Student: The target is the bacterial peptidyl-prolyl cis-trans isomerase cyp18: MSTVELNTSAGRIVLELNDAEAPKTVENFLAYVRSGHYDGTIFHRVISDFMIQGGGFTPDMQQKSTLAPIQNEADNGLRNDNYTVAMARTNDPHSATAQFFINVKDNAFLNHTSKTPNGWGYAVFGRVTEGQDVVDAIKGVKTGSSRGHQDVPVQPVVIESAKILG
The starting design is an antibody Fv: VH: QVQLQQSGPRLVRPSQTLSLTCAISGDSVSISTYDWSWIRQSPSRGLEWLGRTLYSSEWYNDYAVSVKSRITVNPDTSRNQFTLQLNSVTPEDTALYYCARLGDPFFDPANQYWGQGTLVTVSS VL: QSALTQPASVSGSPGQSITISCTGTSSDIGLFNVVTWYQQHPDKAPKVLLYYVNRRFSGVSSRFSGSKSGNTASLTISGLQAEDQADYHCSSFSVKEPLVFGGGTKLTVL

In silico complex, binder last:
Amino acid sequence: MSTVELNTSAGRIVLELNDAEAPKTVENFLAYVRSGHYDGTIFHRVISDFMIQGGGFTPDMQQKSTLAPIQNEADNGLRNDNYTVAMARTNDPHSATAQFFINVKDNAFLNHTSKTPNGWGYAVFGRVTEGQDVVDAIKGVKTGSSRGHQDVPVQPVVIESAKILG
Amino acid sequence: QVQLQQSGPRLVRPSQTLSLTCAISGDSVSISTYDWSWIRQSPSRGLEWLGRTLYSSEWYNDYAVSVKSRITVNPDTSRNQFTLQLNSVTPEDTALYYCARLGDPFFDPANQYWGQGTLVTVSS
Amino acid sequence: QSALTQPASVSGSPGQSITISCTGTSSDIGLFNVVTWYQQHPDKAPKVLLYYVNRRFSGVSSRFSGSKSGNTASLTISGLQAEDQADYHCSSFSVKEPLVFGGGTKLTVL
């Protein structure tokens, strides 16, 4: 079980990762952590009854460059339950790179049902083991639009550092 | 800054093939992984999603049950556009046809760009 | 027929509130929280008004609100104004298709 610490402007969050169930996703996430990719990124999309999403944008809403996309591992049997972490992606099921989200509700409609664009779902690869109260604080922040994006925190919630814990 | 510009004939005879083209500027049909859809609108049926093409390591197509036996949606990467072909049309296919780039329905449902619309009449 | 059911027309006077319903099934609106509402003025493409049932697109007045109960989503427009006269459409994700629409509702402001 790999463990990652996110030190955010709203507090500390600790993620325990599913190395066995989502090996490619965990390897990809850890590569971004090791390279310092998440440092200085924000939670740029916050929806209080759904999820908080981050890891792709700086506070000025500039998208950071990424590594190649990874295969979707949502068929691993893990569910998008409250406080799980999963990969964000486009309509392409196999387009995840750096962006992730933390579920703030049980979101069963995101779970894998079939290997089709409509049914692939979103790959869970970990869960919040410390800082669920920090996640709850983030989900409740005031949001608005910024540079064509909706649901953006008015005051940036910054991932100041991301570190692998031993 | 994404813009979708439609072209194609406005009159088609019954039993023939309706063909429409959607040209894309500000994005790439072959690089972007967005949903490239055709939607039509008629007084009797309202808005009706017809089908899409999207790229995911390869091209995928997905079609509405009501038209799946007659429809093809194709990307054209060399011209940065995508097309609709609807075979064996009847007067009930008379509608205002839109192309659209649609975001992910669960994570990006508000990210939608629509073409200007093309009114197609099917009549002898 | 449309996959989702809307009233064909609704009318109200300036300053009143009106509600437009959008009824589906347990395979679309009843299962998913991804209802989108569109406003469409004559000769224009539809524009997103609300998404995720009740979240307003940027620049949309707080007079527009949305809700969902069971298989029915609702759009409420309070304080009607002349510029609200338009066609209104709902859509949802469905287990069968990624996008299904209502039949549309013509709103007349008297």
How does it sit on the target?

Tutor: I use H: and L: for the antibody's heavy and light chains, each numbered sequentially, and no prefix for the target. In CDR-H3, H:F106 lies against F109, L110 and Y122, while H:F107 sits in a pocket lined by F50, M51, F101, L110 and Y122. H:D104 hydrogen-bonds to Y122, and H:S56 to D92. On the light side, L:Y52 covers I47 and F50, and L:Y51 and L:R55 engage D151. All structures here are computed, and every verdict on binding is a prediction from those models, not a measurement.

Student: With that design as the reference, what does L:R55K do?

Tutor: Predicted binding is about the same, so arginine stays. In CDR-L2 it rests on I47 and forms a salt bridge with D151. The shorter lysine only grazes them, but keeping a positive charge nearby may be enough.

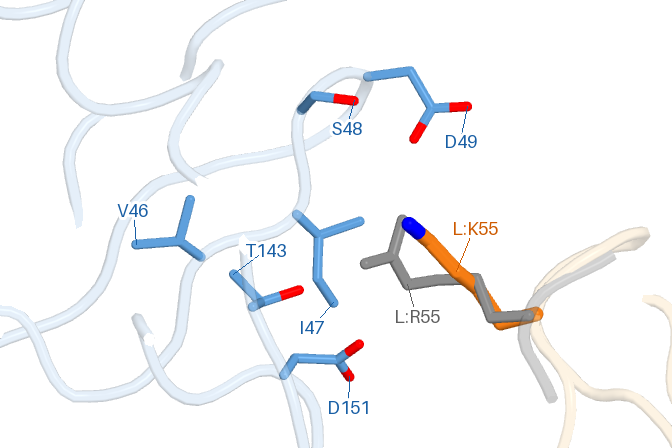
L:R55K near I47 and D151, with the old side chain gray, the new one orange and target residues blue. The close-ups each come from a single predicted structure, whose polar contacts are dashed; a bond that most other predictions lack is treated as absent in the text.

Student: What about H:A110E in CDR-H3?

Tutor: That is a predicted gain, and this variant becomes the reference. Alanine has no lasting contact, whereas glutamate forms a salt bridge with R45 and leans on Q150. It also approaches the negative D151, but pairing with R45 apparently outweighs the repulsion.

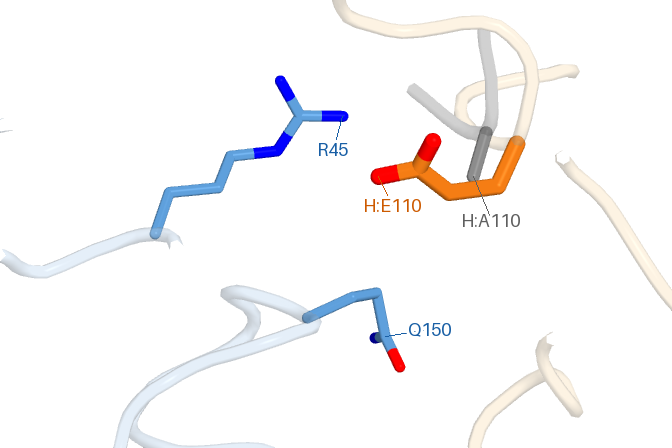
H:A110E with target residues R45 and Q150.

Student: How does H:D104S + L:R55S fare?

Tutor: It is predicted to bind worse, so neither substitution is kept. H:D104 loses its hydrogen bond to Y122. L:R55 gives up its salt bridge with D151, its contact with I47, and the hydrogen bonds it makes in this reference to T143 and the V46 backbone. Both serines seem too short to reach those partners, though the cost cannot be divided between them.

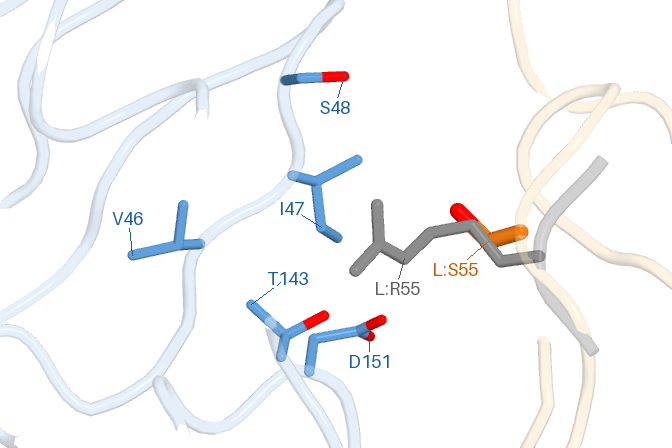
L:R55S with V46, I47, T143 and D151.

Student: And H:S57D + L:Y51F?

Tutor: A large predicted loss, and the reference stands. H:S57 in CDR-H2 hydrogen-bonds to D92; aspartate loses that bond, merely brushes H94, and may be repelled by D92. The framework residue L:Y51 lies against Q150 and D151 and hydrogen-bonds to D151, while phenylalanine, lacking the hydroxyl, only skims R45. Either substitution, or both, could be responsible.

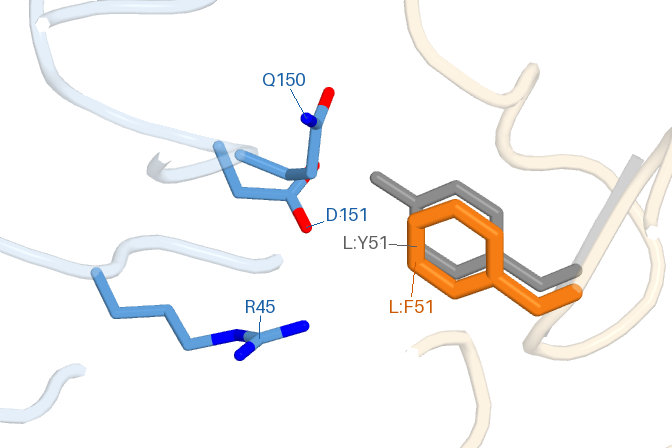
L:Y51F with R45, Q150 and D151.

Student: What happens with the charge reversal L:K96E?

Tutor: The prediction hardly moves, and the reference is unchanged. Neither side chain holds a contact with the target from this CDR-L3 position, which probably explains the indifference.

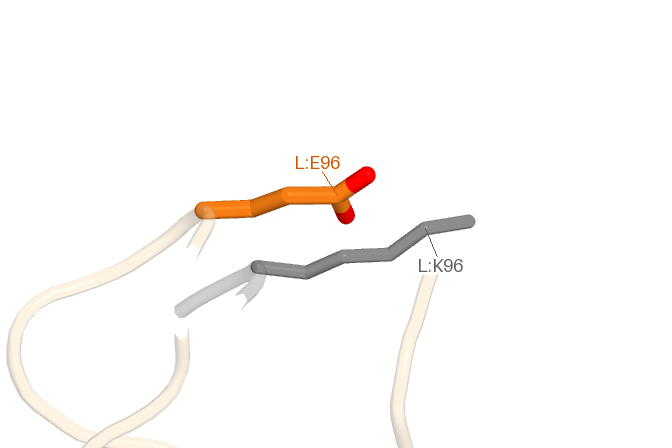
L:K96E, with no target residue close enough to be drawn.

Student: What does H:F106Y do?

Tutor: This variant is predicted to bind more weakly, so phenylalanine stays. Tyrosine still meets F109 and L110 and adds F50, but neighboring H:F107 loses touch with L110. A hydroxyl is costly to bury without a partner, and it may fit poorly on this hydrophobic patch.

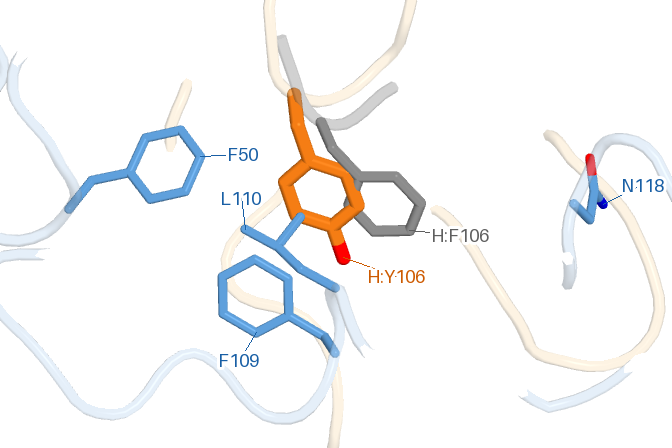
H:F106Y with F50, F109 and L110.

Student: And H:G103T + H:D108T, in the same loop?

Tutor: There is no clear change in predicted binding, and the pair is set aside. The original residues only graze N91 and R45, respectively, and neither threonine settles against the target. The antibody shifts, gaining contacts with N91, D92 and R45 while losing others with P117 and N118, and these may roughly cancel.

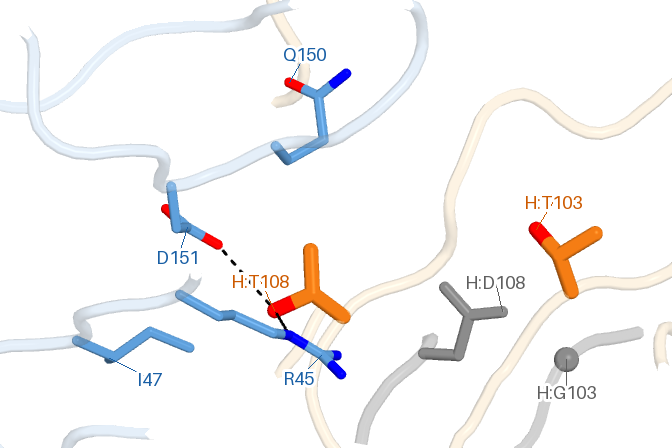
H:G103T + H:D108T with R45, I47, Q150 and D151.

Student: How does H:F107Y turn out?

Tutor: It gives a predicted loss and is dropped. Tyrosine keeps the backbone hydrogen bond to R45 and the contacts with F101 and Y122, and it adds A88 and a hydrogen bond to Q53. However, it leaves F50, M51 and L110, and H:F106 also loses L110. The new bond probably does not repay fitting a larger, more polar group into a mostly hydrophobic pocket.

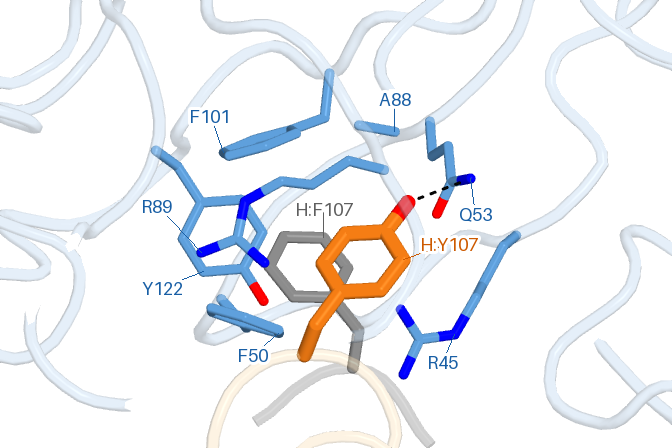
H:F107Y among F50, Q53, A88, F101 and Y122.

Student: What about H:N111K?

Tutor: It is predicted to bind better and becomes the reference. Neither residue at this CDR-H3 position stays in contact with the target. Nearby, though, H:D108 gains a salt bridge with R45 and H:F107 reaches Q53, so lysine may act indirectly through the loop's shape.

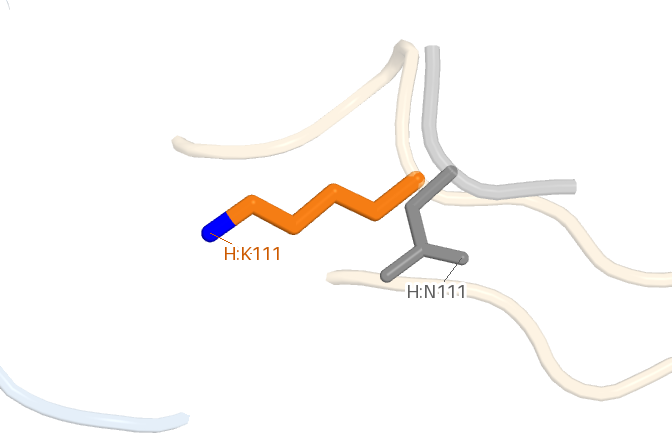
H:N111K, with no target residue near enough to show.

Student: What does H:S56E do in CDR-H2?

Tutor: The variant is predicted to bind far more weakly, so serine stays. Serine hydrogen-bonds to D92. Glutamate still touches D92 but loses the bond and sets one negative charge against another, a likely cause of the loss.

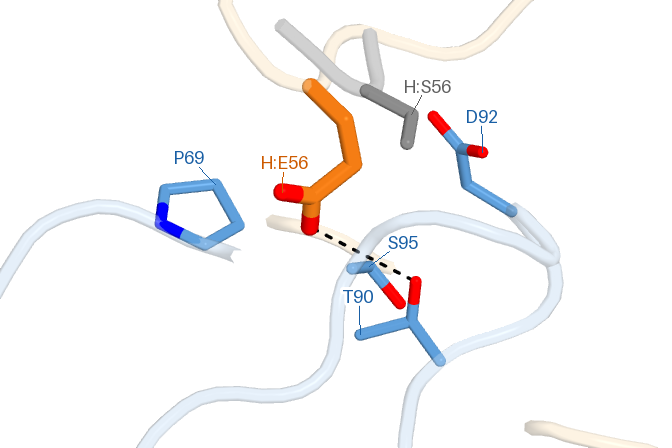
H:S56E near T90, D92 and S95, with the old binder laid onto the new pose.

Student: And L:Y52A in CDR-L2?

Tutor: That brings a large predicted loss, and tyrosine is retained. Its ring covers I47 and F50, which alanine does not reach. R45 also loses its hydrogen bond to the H:F107 backbone and its salt bridge with H:D108, suggesting that the ring helps seat CDR-H3 as well as burying hydrophobic surface.

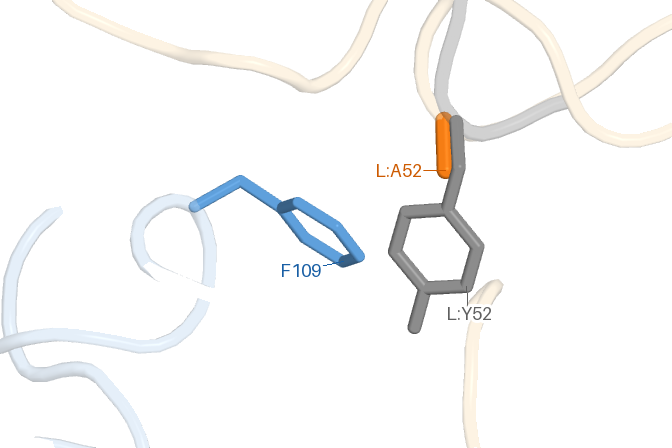
L:Y52A with F109, the old binder superimposed on the new pose.

Student: How about L:S58Q?

Tutor: Predicted binding stays level, so the reference keeps serine. Both residues hydrogen-bond to Q150 from this CDR-L2 position. Glutamine also rests against S145, with no evident benefit.

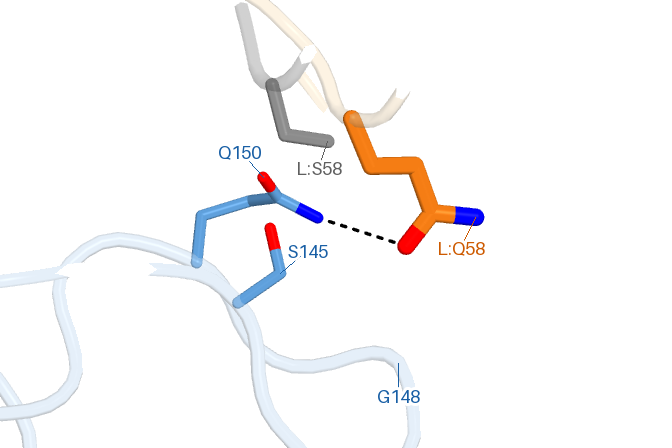
L:S58Q with S145, G148 and Q150.

Student: What happens with H:F107L?

Tutor: It is predicted to bind more tightly and is carried forward. Leucine keeps the backbone bond to R45 and the contacts with A88 and Y122, but gives up F50, M51, Q53 and F101 in this model. Elsewhere, L:N33 meets F109 and H:D108 loses its salt bridge. These contacts do not readily explain the gain. Given the tyrosine result, the pocket may prefer a compact, nonpolar side chain.

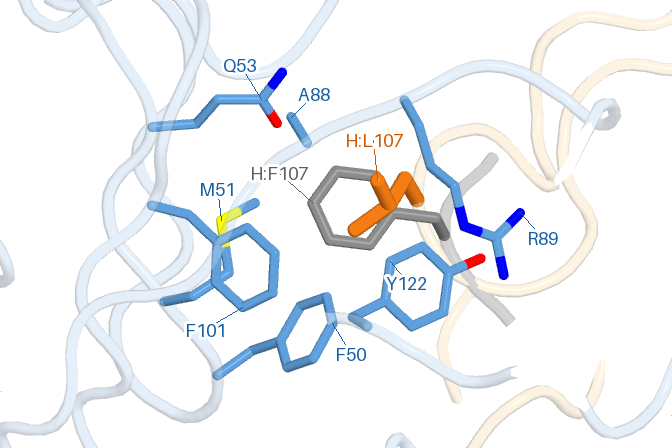
H:F107L among F50, M51, A88, F101 and Y122.

Student: What about H:S56R + H:F106Y?

Tutor: That variant is predicted to bind far worse and is discarded. In the reference, H:S56 hydrogen-bonds to D92 and H:F106 lies on F109, L110 and Y122. The variant cannot be placed reliably on the target, so its contacts are unknown. H:F106Y was unfavorable alone, and arginine may be too bulky beside D92 despite its opposite charge, but its effect is not isolated.

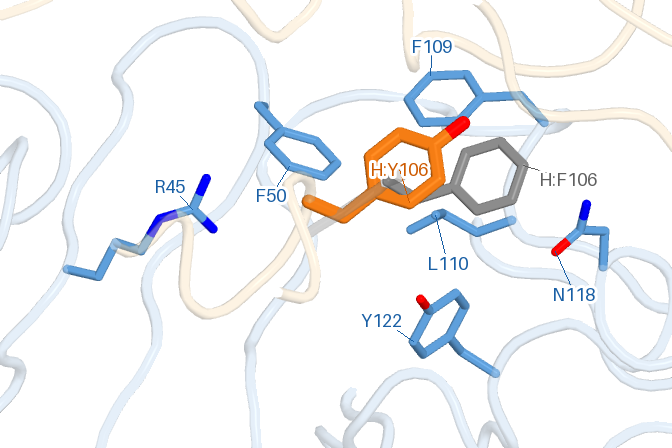
H:F106Y with F109, L110 and Y122.

Student: And H:V29S + L:K96E?

Tutor: Together they give a predicted gain and form the new reference. Position H:29, in CDR-H1, has no persistent target contact either way, and L:E96 only brushes N118. Elsewhere, H:L54 meets P117 and the H:G103 backbone bonds to N91, while H:T33 loses its hydrogen bond to T90. The effect may be indirect. L:K96E was neutral on an earlier reference, but H:V29S is not seen alone, so the credit stays with the pair.

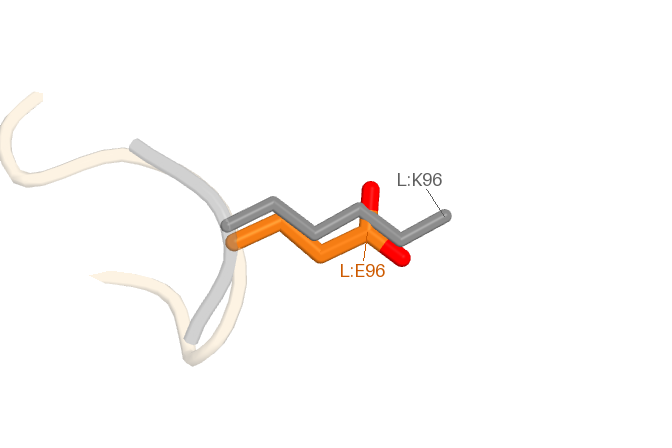
L:K96E, with no target residue within drawing range.

Student: What does L:F57L do?

Tutor: It makes little predicted difference, and phenylalanine remains. Either side chain rests on Q150, so this CDR-L2 contact does not seem to need a ring. Its neighbor L:S58 trades a hydrogen bond to Q150 for one to S145.

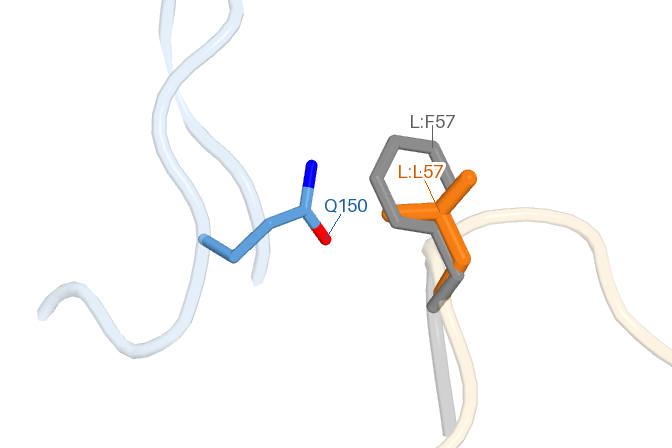
L:F57L beside Q150.

Student: Which design comes out best overall?

Tutor: The one carrying H:V29S + H:F107L + H:A110E + H:N111K + L:K96E. It is predicted to bind far better than the start, and its interface is modeled with confidence.
Its sequence is: VH: QVQLQQSGPRLVRPSQTLSLTCAISGDSSSISTYDWSWIRQSPSRGLEWLGRTLYSSEWYNDYAVSVKSRITVNPDTSRNQFTLQLNSVTPEDTALYYCARLGDPFLDPEKQYWGQGTLVTVSS VL: QSALTQPASVSGSPGQSITISCTGTSSDIGLFNVVTWYQQHPDKAPKVLLYYVNRRFSGVSSRFSGSKSGNTASLTISGLQAEDQADYHCSSFSVEEPLVFGGGTKLTVL

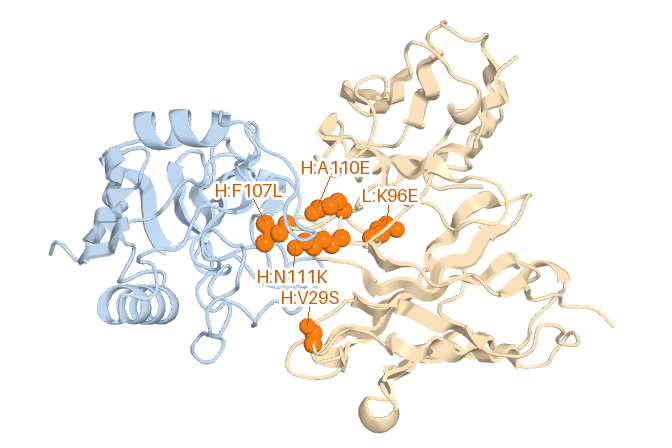
The whole final complex, with the target pale blue, the binder pale orange and side chains that differ from the start as orange spheres.

Student: So what does this target want from a binder?

Tutor: The predictions favor a hydrophobic center: phenylalanine at H:106 against F109, L110 and Y122, leucine at H:107 against A88, F101 and Y122, and tyrosine at L:52 over I47 and F50.

Around it they favor matched polar partners, with glutamate at H:110 for R45 and a small hydrogen-bond donor at H:56 for D92. H:D104 by Y122, H:S57 by D92, and L:Y51 and a positive L:55 by D151 also look worth keeping, though those losses come from paired substitutions. Lysine at H:111 and the pair H:V29S + L:K96E appear to help with little direct contact, while L:57 and L:58 tolerate the changes tried.

The predictions argue against adding hydroxyls at H:106 or H:107, placing negative charge next to D92, and stripping the ring from L:52.